# Substitutions at a modelled nanobody interface with a NadR/Ttd14 protein

The starting design was a 114-residue nanobody (VHH) that could not be placed reliably against its target, a NadR/Ttd14 AAA domain-containing protein from Solidesulfovibrio. All complexes described here were modelled, and all binding outcomes were predicted rather than measured.

Target sequence, possibly one domain of the protein: MTADELQEAIWRVDGIRVVIFTDAVTPLPFNEAWSDAFPGDRTVAEYRQARLRQLTDAGIGYAILDGTFEAPSNRIVLQALRASYKQNGAFG

Starting binder sequence: QVQLVESGGGLVQAGGSLRLSCAASGSTSSIIVRGWYRQAPGKQRELVAAILRSGTIYYADSVKGRFTLSRDNAKNTVYLQMNSLKPEDTAVYYCNVEARTQYWGQGTQVTVSS

Predicted structure:
Amino acid sequence: MTADELQEAIWRVDGIRVVIFTDAVTPLPFNEAWSDAFPGDRTVAEYRQARLRQLTDAGIGYAILDGTFEAPSNRIVLQALRASYKQNGAFG
Amino acid sequence: QVQLVESGGGLVQAGGSLRLSCAASGSTSSIIVRGWYRQAPGKQRELVAAILRSGTIYYADSVKGRFTLSRDNAKNTVYLQMNSLKPEDTAVYYCNVEARTQYWGQGTQVTVSS
Repeated sequence: MTADELQEAIWRVDGIRVVIFTDAVTPLPFNEAWSDAFPGDRTVAEYRQARLRQLTDAGIGYAILDGTFEAPSNRIVLQALRASYKQNGAFG
Repeated sequence: QVQLVESGGGLVQAGGSLRLSCAASGSTSSIIVRGWYRQAPGKQRELVAAILRSGTIYYADSVKGRFTLSRDNAKNTVYLQMNSLKPEDTAVYYCNVEARTQYWGQGTQVTVSS
């Protein structure tokens, strides 16, 4: 799975915009298969640890973006992050 | 859709400085991230620095405090100021932009001699 494929999969399953800082041809050490969105009452910090930890463990940098293309606070809940995309427009 | 033109690479002595430029043209309104990657022989390509549309900047730990990423929106150009260069910074440096997909420059060689 490449960075572009994983970014799109995260958007489709979790509704979270993530940009992964690696080239498009390098296979990621990422073997998760999620069927359900991460709970909206959980924080961004919890989301990083639960679903993005394999990137961190591999030393692969990434950014989570909100609807204004800013990094969200780790303390907000995903419900608020997801709402930011609708209030400020979708990614183009 | 997006074309990238890099400049500013070359040979420099350790402790020296170089400034890389990357001018973007084409469908640039969709770009959400601009930055630089580098690849040394026998190594994987790694992030050097990236700037989000909002202006937030990320640096690799190995370059923090020595490299500065900046942009000129009027010229659709990003700059990488590289100070206190070390032989370990020797690599091909690639301009990169993220829109819905990645676009890459052809690369510019930076060689730091001791």

Residues are numbered sequentially along each chain, not by an antibody scheme. Each candidate was built from the best design so far, the current lead, and compared with it.

## 1. I32V and E98Y

The first candidate replaced binder Ile32 in CDR1 and Glu98 in CDR3, neither of which had assignable contacts. In short, better binding was predicted, and both substitutions were kept. Val32 lay against target Leu65 and Phe69, and Tyr98 against target Val19. An aromatic ring plausibly suited that nonpolar neighbour better than a carboxylate, although neither change was tested alone.

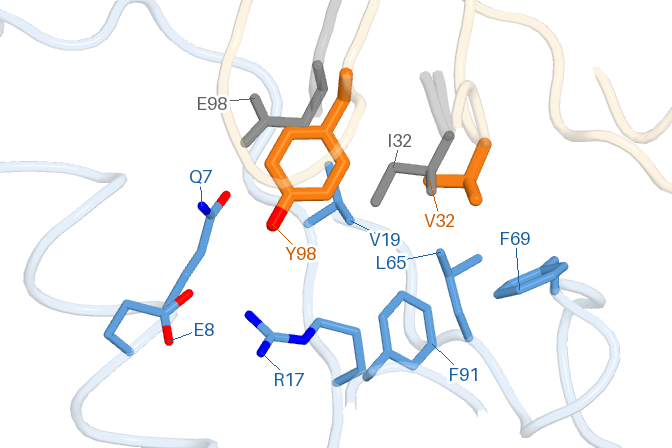
I32V and E98Y, with old side chains in gray, new ones in orange, and target residues including Val19, Leu65 and Phe69 in blue. The close-ups each come from a single predicted structure, whose polar contacts are dashed; the discussion ignores those that don't recur across predictions.

## 2. L52P and S54N

Two CDR2 residues changed together: Leu52, which touched target Leu65, and Ser54, which touched target Glu70. With L52P and S54N, predicted binding weakened sharply, and the pair was dropped. The binder no longer had a dependable orientation. Proline may have removed a hydrophobic contact and constrained the loop, but its effect could not be separated from that of Asn54.

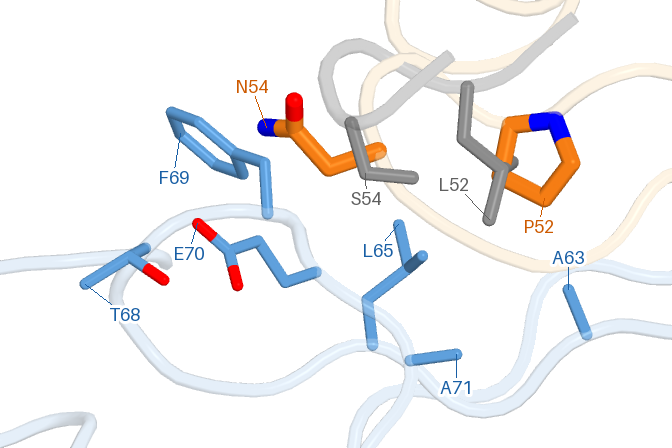
L52P and S54N near target Leu65, Phe69 and Glu70.

## 3. Y58M and Q102Y

This candidate replaced CDR2 Tyr58, which rested on target Phe21 and Ala63, and CDR3 Gln102, which hydrogen-bonded to the backbone of target Thr22. Where both substitutions were made, computed affinity fell steeply, and the current lead stood. The complex was too uncertain for its contacts to show which change was responsible.

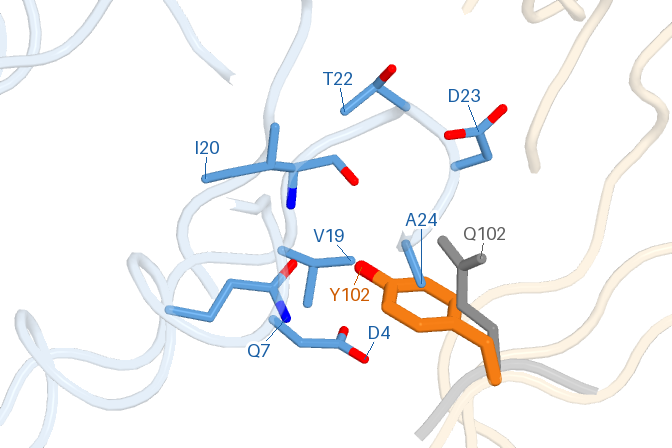
Q102Y laid onto the earlier design's pose, near target Asp4, Gln7 and Thr22.

## 4. V33Y

Binder Val33, a CDR1 residue touching target Val19, became tyrosine. Introducing V33Y left predicted affinity about the same, and valine was retained. Tyr33 kept the old contact and reached target Phe21, as did binder Leu52, so the additional packing brought no evident benefit.

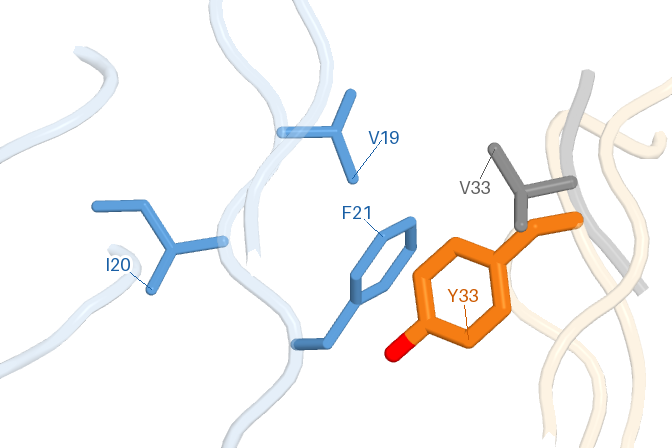
V33Y beside target Val19, Ile20 and Phe21.

## 5. A50I and Y98N

Substitutions were made at CDR2 Ala50, which touched target Phe21, and CDR3 Tyr98, which touched target Val19. In the current lead, the pair appeared unfavorable to modelled binding and was discarded. Ile50 still met target Phe21, but Asn98 only grazed target Gln7 and Val19. Binder Val32 gained target Phe91, while binder Tyr58 lost target Ala63. Either the missing ring at 98 or crowding at 50 could have contributed.

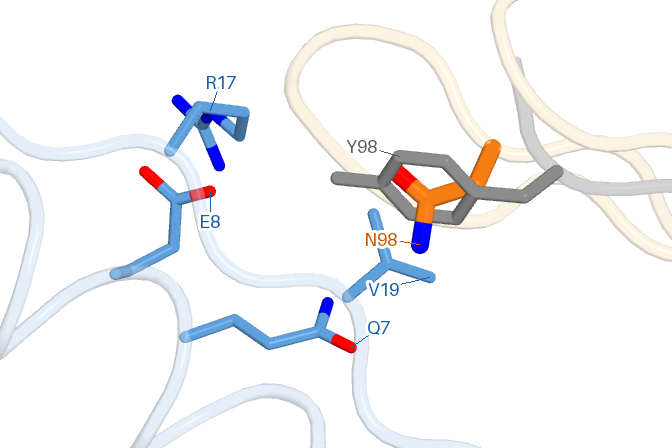
Y98N near target Gln7 and Val19.

## 6. L52V

Binder Leu52, in contact with target Leu65, was shortened to valine. Against the current lead, the variant's predicted binding was judged worse, and leucine stayed. No reliable arrangement emerged. Valine is also hydrophobic but branches closer to the backbone, which suggested that reach and shape mattered here.

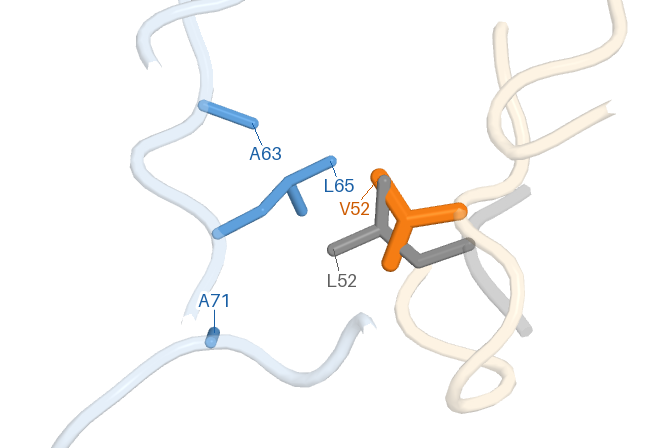
L52V near target Ala63, Leu65 and Ala71.

## 7. S54Q

Binder Ser54, lying against Glu70 in a target loop, was lengthened to glutamine. The prediction for S54Q was much better binding, and the candidate became the current lead. Gln54 hydrogen-bonded to the backbone of target Thr68, and both touched target Glu70 and bonded to it through its own backbone. Binder Thr56 also gained a hydrogen bond to that glutamate, and binder Leu52 now reached target Glu70 and Ala71. The longer amide probably helped seat CDR2 along the target loop.

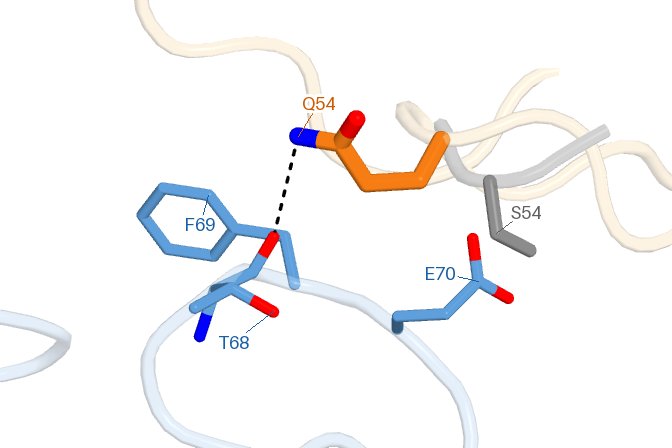
S54Q beside target Thr68, Phe69 and Glu70.

## 8. R53V

Valine replaced CDR2 Arg53, which lay against target Phe69. With R53V, expected binding weakened greatly, so arginine was kept. The variant could not be positioned with confidence. Arginine can lay its long chain and flat, charged tip over an aromatic ring, a role that valine was probably too short to fill.

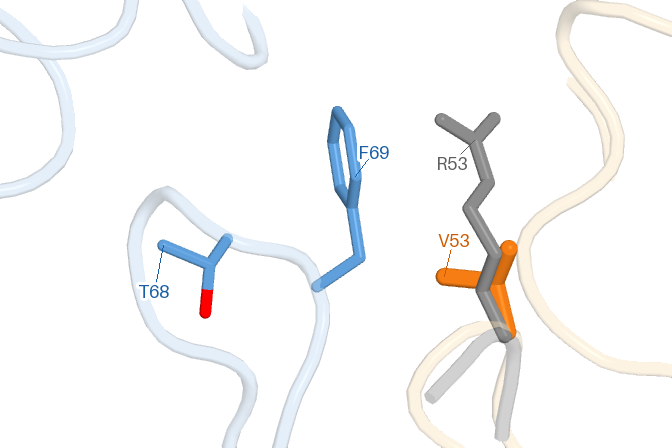
R53V laid onto the earlier design's pose, beside target Thr68 and Phe69.

## 9. Y58R

Binder Tyr58, which contacted target Phe21 and Ala63, became arginine. Where Y58R was made, predicted affinity dropped markedly, and the substitution was set aside. Arg58 exchanged that packing for a hydrogen bond to the backbone of target Tyr62. Binder Val33 gained target Phe21, while binder Gln102 lost a bond to the backbone of target Ala24. A polar contact was apparently poor compensation for a ring covering nonpolar surface.

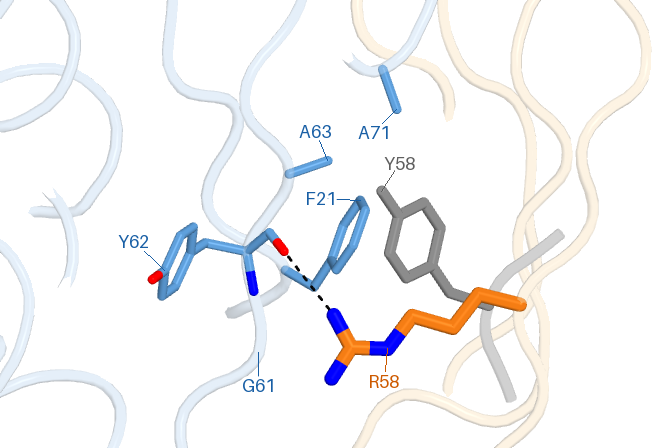
Y58R near target Phe21, Tyr62 and Ala63.

## 10. Q102E

Glutamate replaced binder Gln102, then hydrogen-bonded to the backbone of target Thr22 and Ala24. Introducing Q102E greatly lowered computed affinity, leaving the current lead unchanged. Glu102 lost those bonds, touched target Asp23 and sat close to target Asp4. The likely causes were repulsion between like charges and the inability of a carboxylate to donate hydrogen bonds.

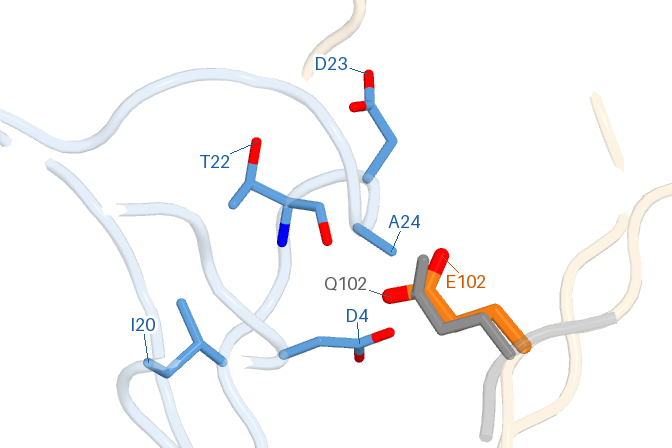
Q102E among target Asp4, Thr22, Asp23 and Ala24.

## 11. L52T

Binder Leu52, by now touching target Leu65, Glu70 and Ala71, was changed to threonine. L52T appeared strongly unfavorable to predicted binding and was not adopted. The binder's placement became uncertain. As with valine, a short, branched side chain probably could not span the patch, and the hydroxyl may have added a cost of burial.

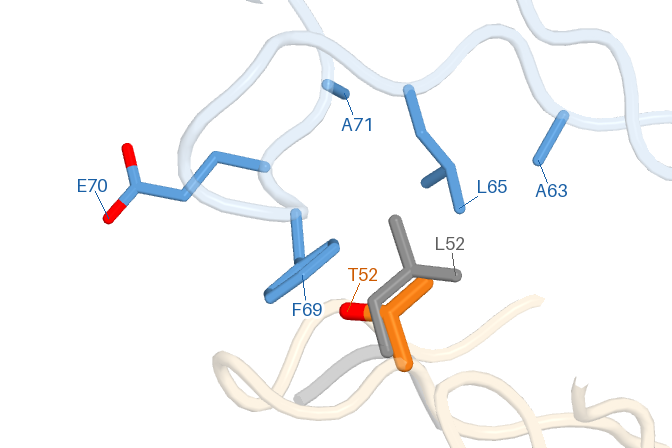
L52T near target Leu65, Glu70 and Ala71.

## 12. V32Y, Q54G and G55N

Three binder residues changed together. Val32 had touched target Leu65 and Phe69, Gln54 had bonded to target Thr68 and Glu70, and the Gly55 backbone had bonded to that same glutamate. The variant's modelled binding was judged better, and all three substitutions were carried forward.

Tyr32 added target Val19 and Phe91 to the old contacts, and Gly54 formed a backbone-to-backbone hydrogen bond with target Phe69. Asn55 only brushed target Glu70. Binder Thr56 gained target Ala71, while binder Gln102 lost its bond to target Ala24. Broader packing or a closer backbone approach at glycine may have helped, but no single change could be credited.

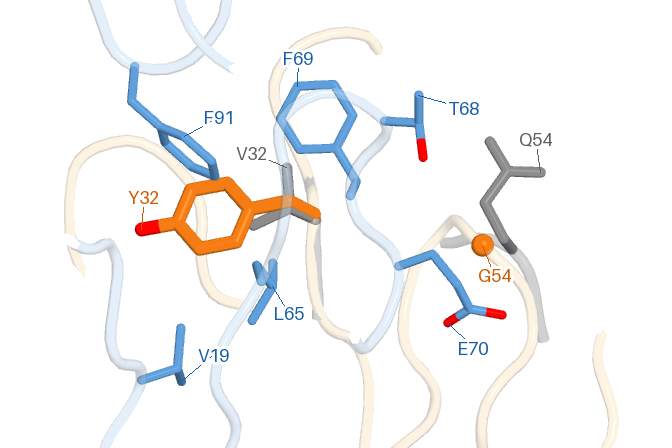
V32Y and Q54G near target Val19, Leu65, Phe69 and Phe91.

## 13. Y32S and L52F

Serine replaced binder Tyr32, which touched target Val19, Leu65, Phe69 and Phe91, and phenylalanine replaced binder Leu52, which touched target Leu65, Glu70 and Ala71. In brief, far worse binding was predicted, and neither was kept. No trustworthy complex was obtained. Serine may have left hydrophobic surface uncovered, or the rigid ring may have fitted poorly in leucine's place.

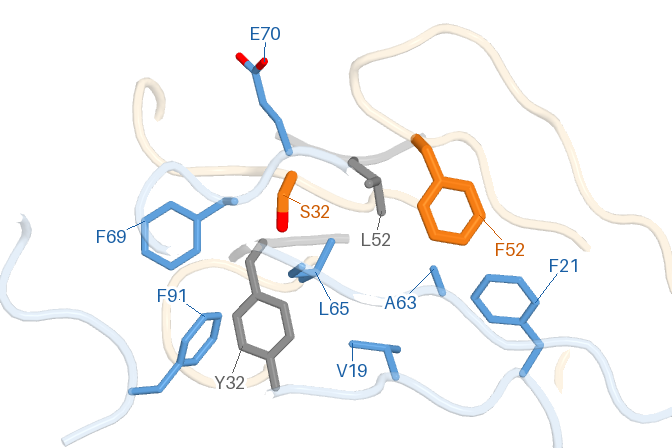
Y32S and L52F near target Val19, Leu65, Phe69 and Phe91.

## 14. Y32V and Q102Y

Binder Tyr32, on the same hydrophobic patch, reverted to valine, while binder Gln102, bonded to the backbone of target Thr22, became tyrosine. With this pair, predicted binding improved, and the candidate became the current lead.

Val32 lost target Val19 but held Leu65, Phe69 and Phe91. Tyr102 lay against target Ala3, Asp4 and Ala24, and hydrogen-bonded to target Gln7 and the Ile20 backbone. This bridging of helix, strand and loop plausibly contributed, although it was not isolated. Q102Y had also appeared in candidate 3, where the accompanying Y58M or the different background may have accounted for the opposite result.

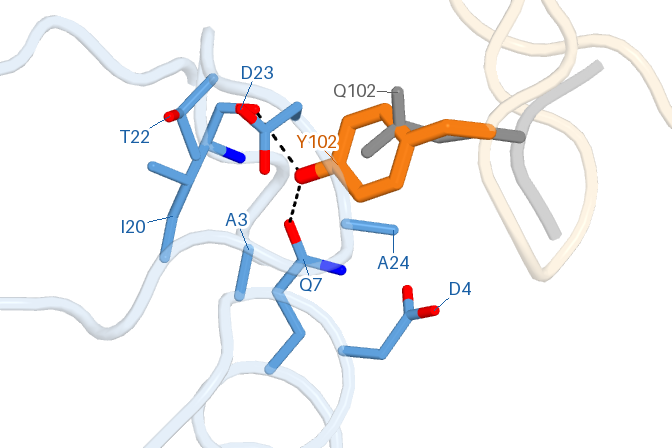
Q102Y among target Ala3, Asp4, Gln7, Ile20 and Ala24.

## 15. A50M

Binder Ala50, adjoining target Phe21, was enlarged to methionine. Where A50M was made, expected affinity fell sharply, and alanine remained. Met50 touched target Phe21 and Tyr62, and binder Val33, Tyr37 and Tyr102 gained contacts. However, binder Val32, Leu52 and Tyr58 lost target Phe91, Ala63 and Phe21, respectively. The added bulk seemed to displace more useful packing, consistent with the earlier candidate containing Ile50.

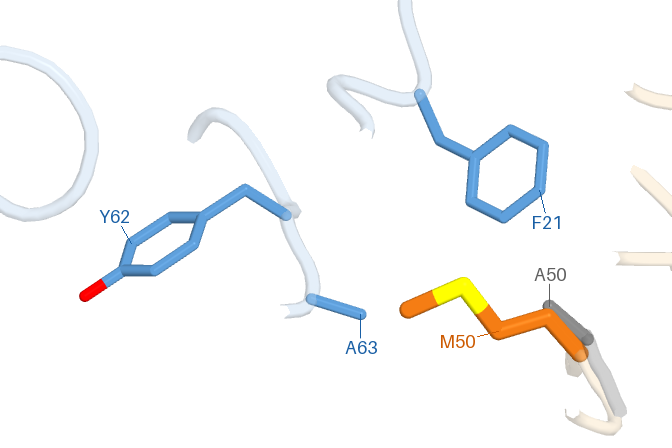
A50M beside target Phe21, Tyr62 and Ala63.

## 16. G54R and T56N

This candidate altered binder Gly54, whose backbone paired with that of target Phe69, and binder Thr56, which bonded to target Glu70 and touched Ala71. The pair appeared highly unfavorable to computed binding and was dropped. Arg54 contacted target Glu70 and bonded to it through its own backbone, but the earlier pairing disappeared. Asn56 lost the hydrogen bond and scarcely reached target Ala71, and binder Val32 lost target Phe91. Either substitution may have unseated CDR2.

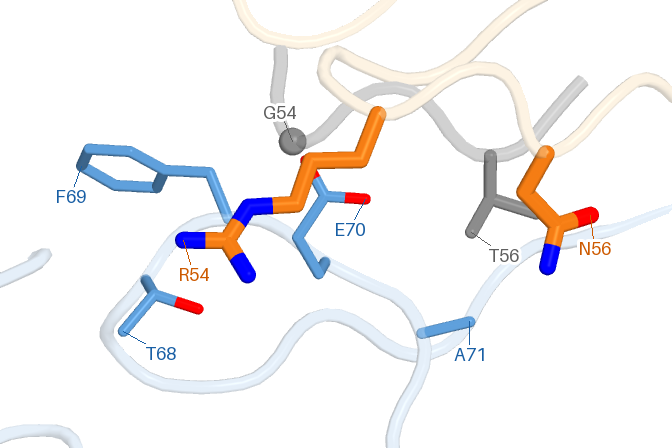
G54R and T56N beside target Phe69, Glu70 and Ala71.

## 17. A50G, G54D and Y102F

The binder residues replaced were Ala50, on target Phe21; Gly54, paired with target Phe69; and Tyr102, which touched target Ala3, Asp4 and Ala24 and bonded to Gln7 and Ile20. The variant's predicted binding was judged far worse, and the current lead stood. Its position was unresolved, so contacts offered no explanation. Loss of the alanine methyl, an acid near target Glu70 and loss of the tyrosine hydroxyl were all possible causes.

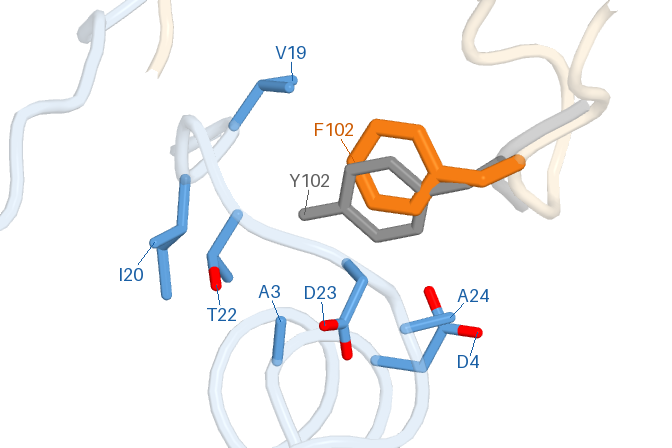
Y102F laid onto the earlier design's pose, near target Ala3, Asp4, Ile20 and Ala24.

## The final design and what the target favored

Candidate 14 was the best design overall, with a confidently modelled interface and far better predicted binding than the start. It carried I32V, S54G, G55N, E98Y and Q102Y.

Final binder sequence: QVQLVESGGGLVQAGGSLRLSCAASGSTSSIVVRGWYRQAPGKQRELVAAILRGNTIYYADSVKGRFTLSRDNAKNTVYLQMNSLKPEDTAVYYCNVYARTYYWGQGTQVTVSS

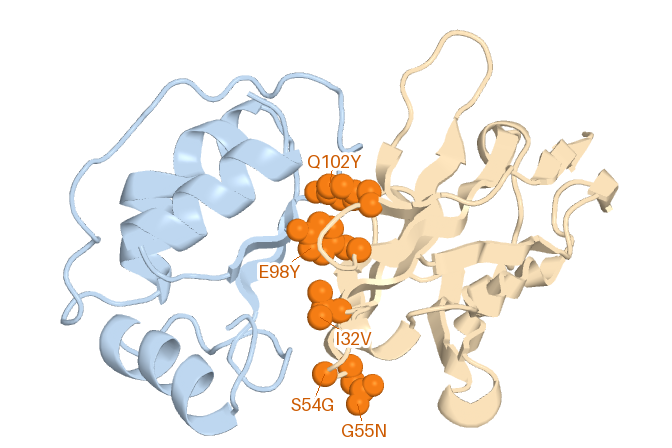
The final complex, with the target in pale blue, the binder in pale orange and side chains differing from the start as orange spheres.

The predictions favored closely fitted nonpolar side chains over the target's hydrophobic surface. Binder Val32 covered target Leu65, Phe69 and Phe91, and binder Val33 met target Val19, with tyrosine accommodated at either position. Target Phe21 was surrounded by binder Ala50 and Tyr58 and framework Tyr37 and Leu47, an arrangement that appeared to need a small residue at 50 and a ring at 58.

Along the target loop from Thr68 to Ala71, the models favored binder Leu52 and Arg53 for packing, glutamine or glycine at 54 for bonding to the target backbone, and Thr56 for bonding to target Glu70. In CDR3 they favored designs with tyrosines at 98 and 102, both of which finally combined packing with a hydrogen bond to target Gln7. Binder Thr101 bonded to target Asp4, and framework Trp104 rested on target Asp23.

The predictions argued against shortening binder residues 52 or 53, adding bulk at 50, placing arginine at 58, or bringing an acid at 102 toward the target's aspartates.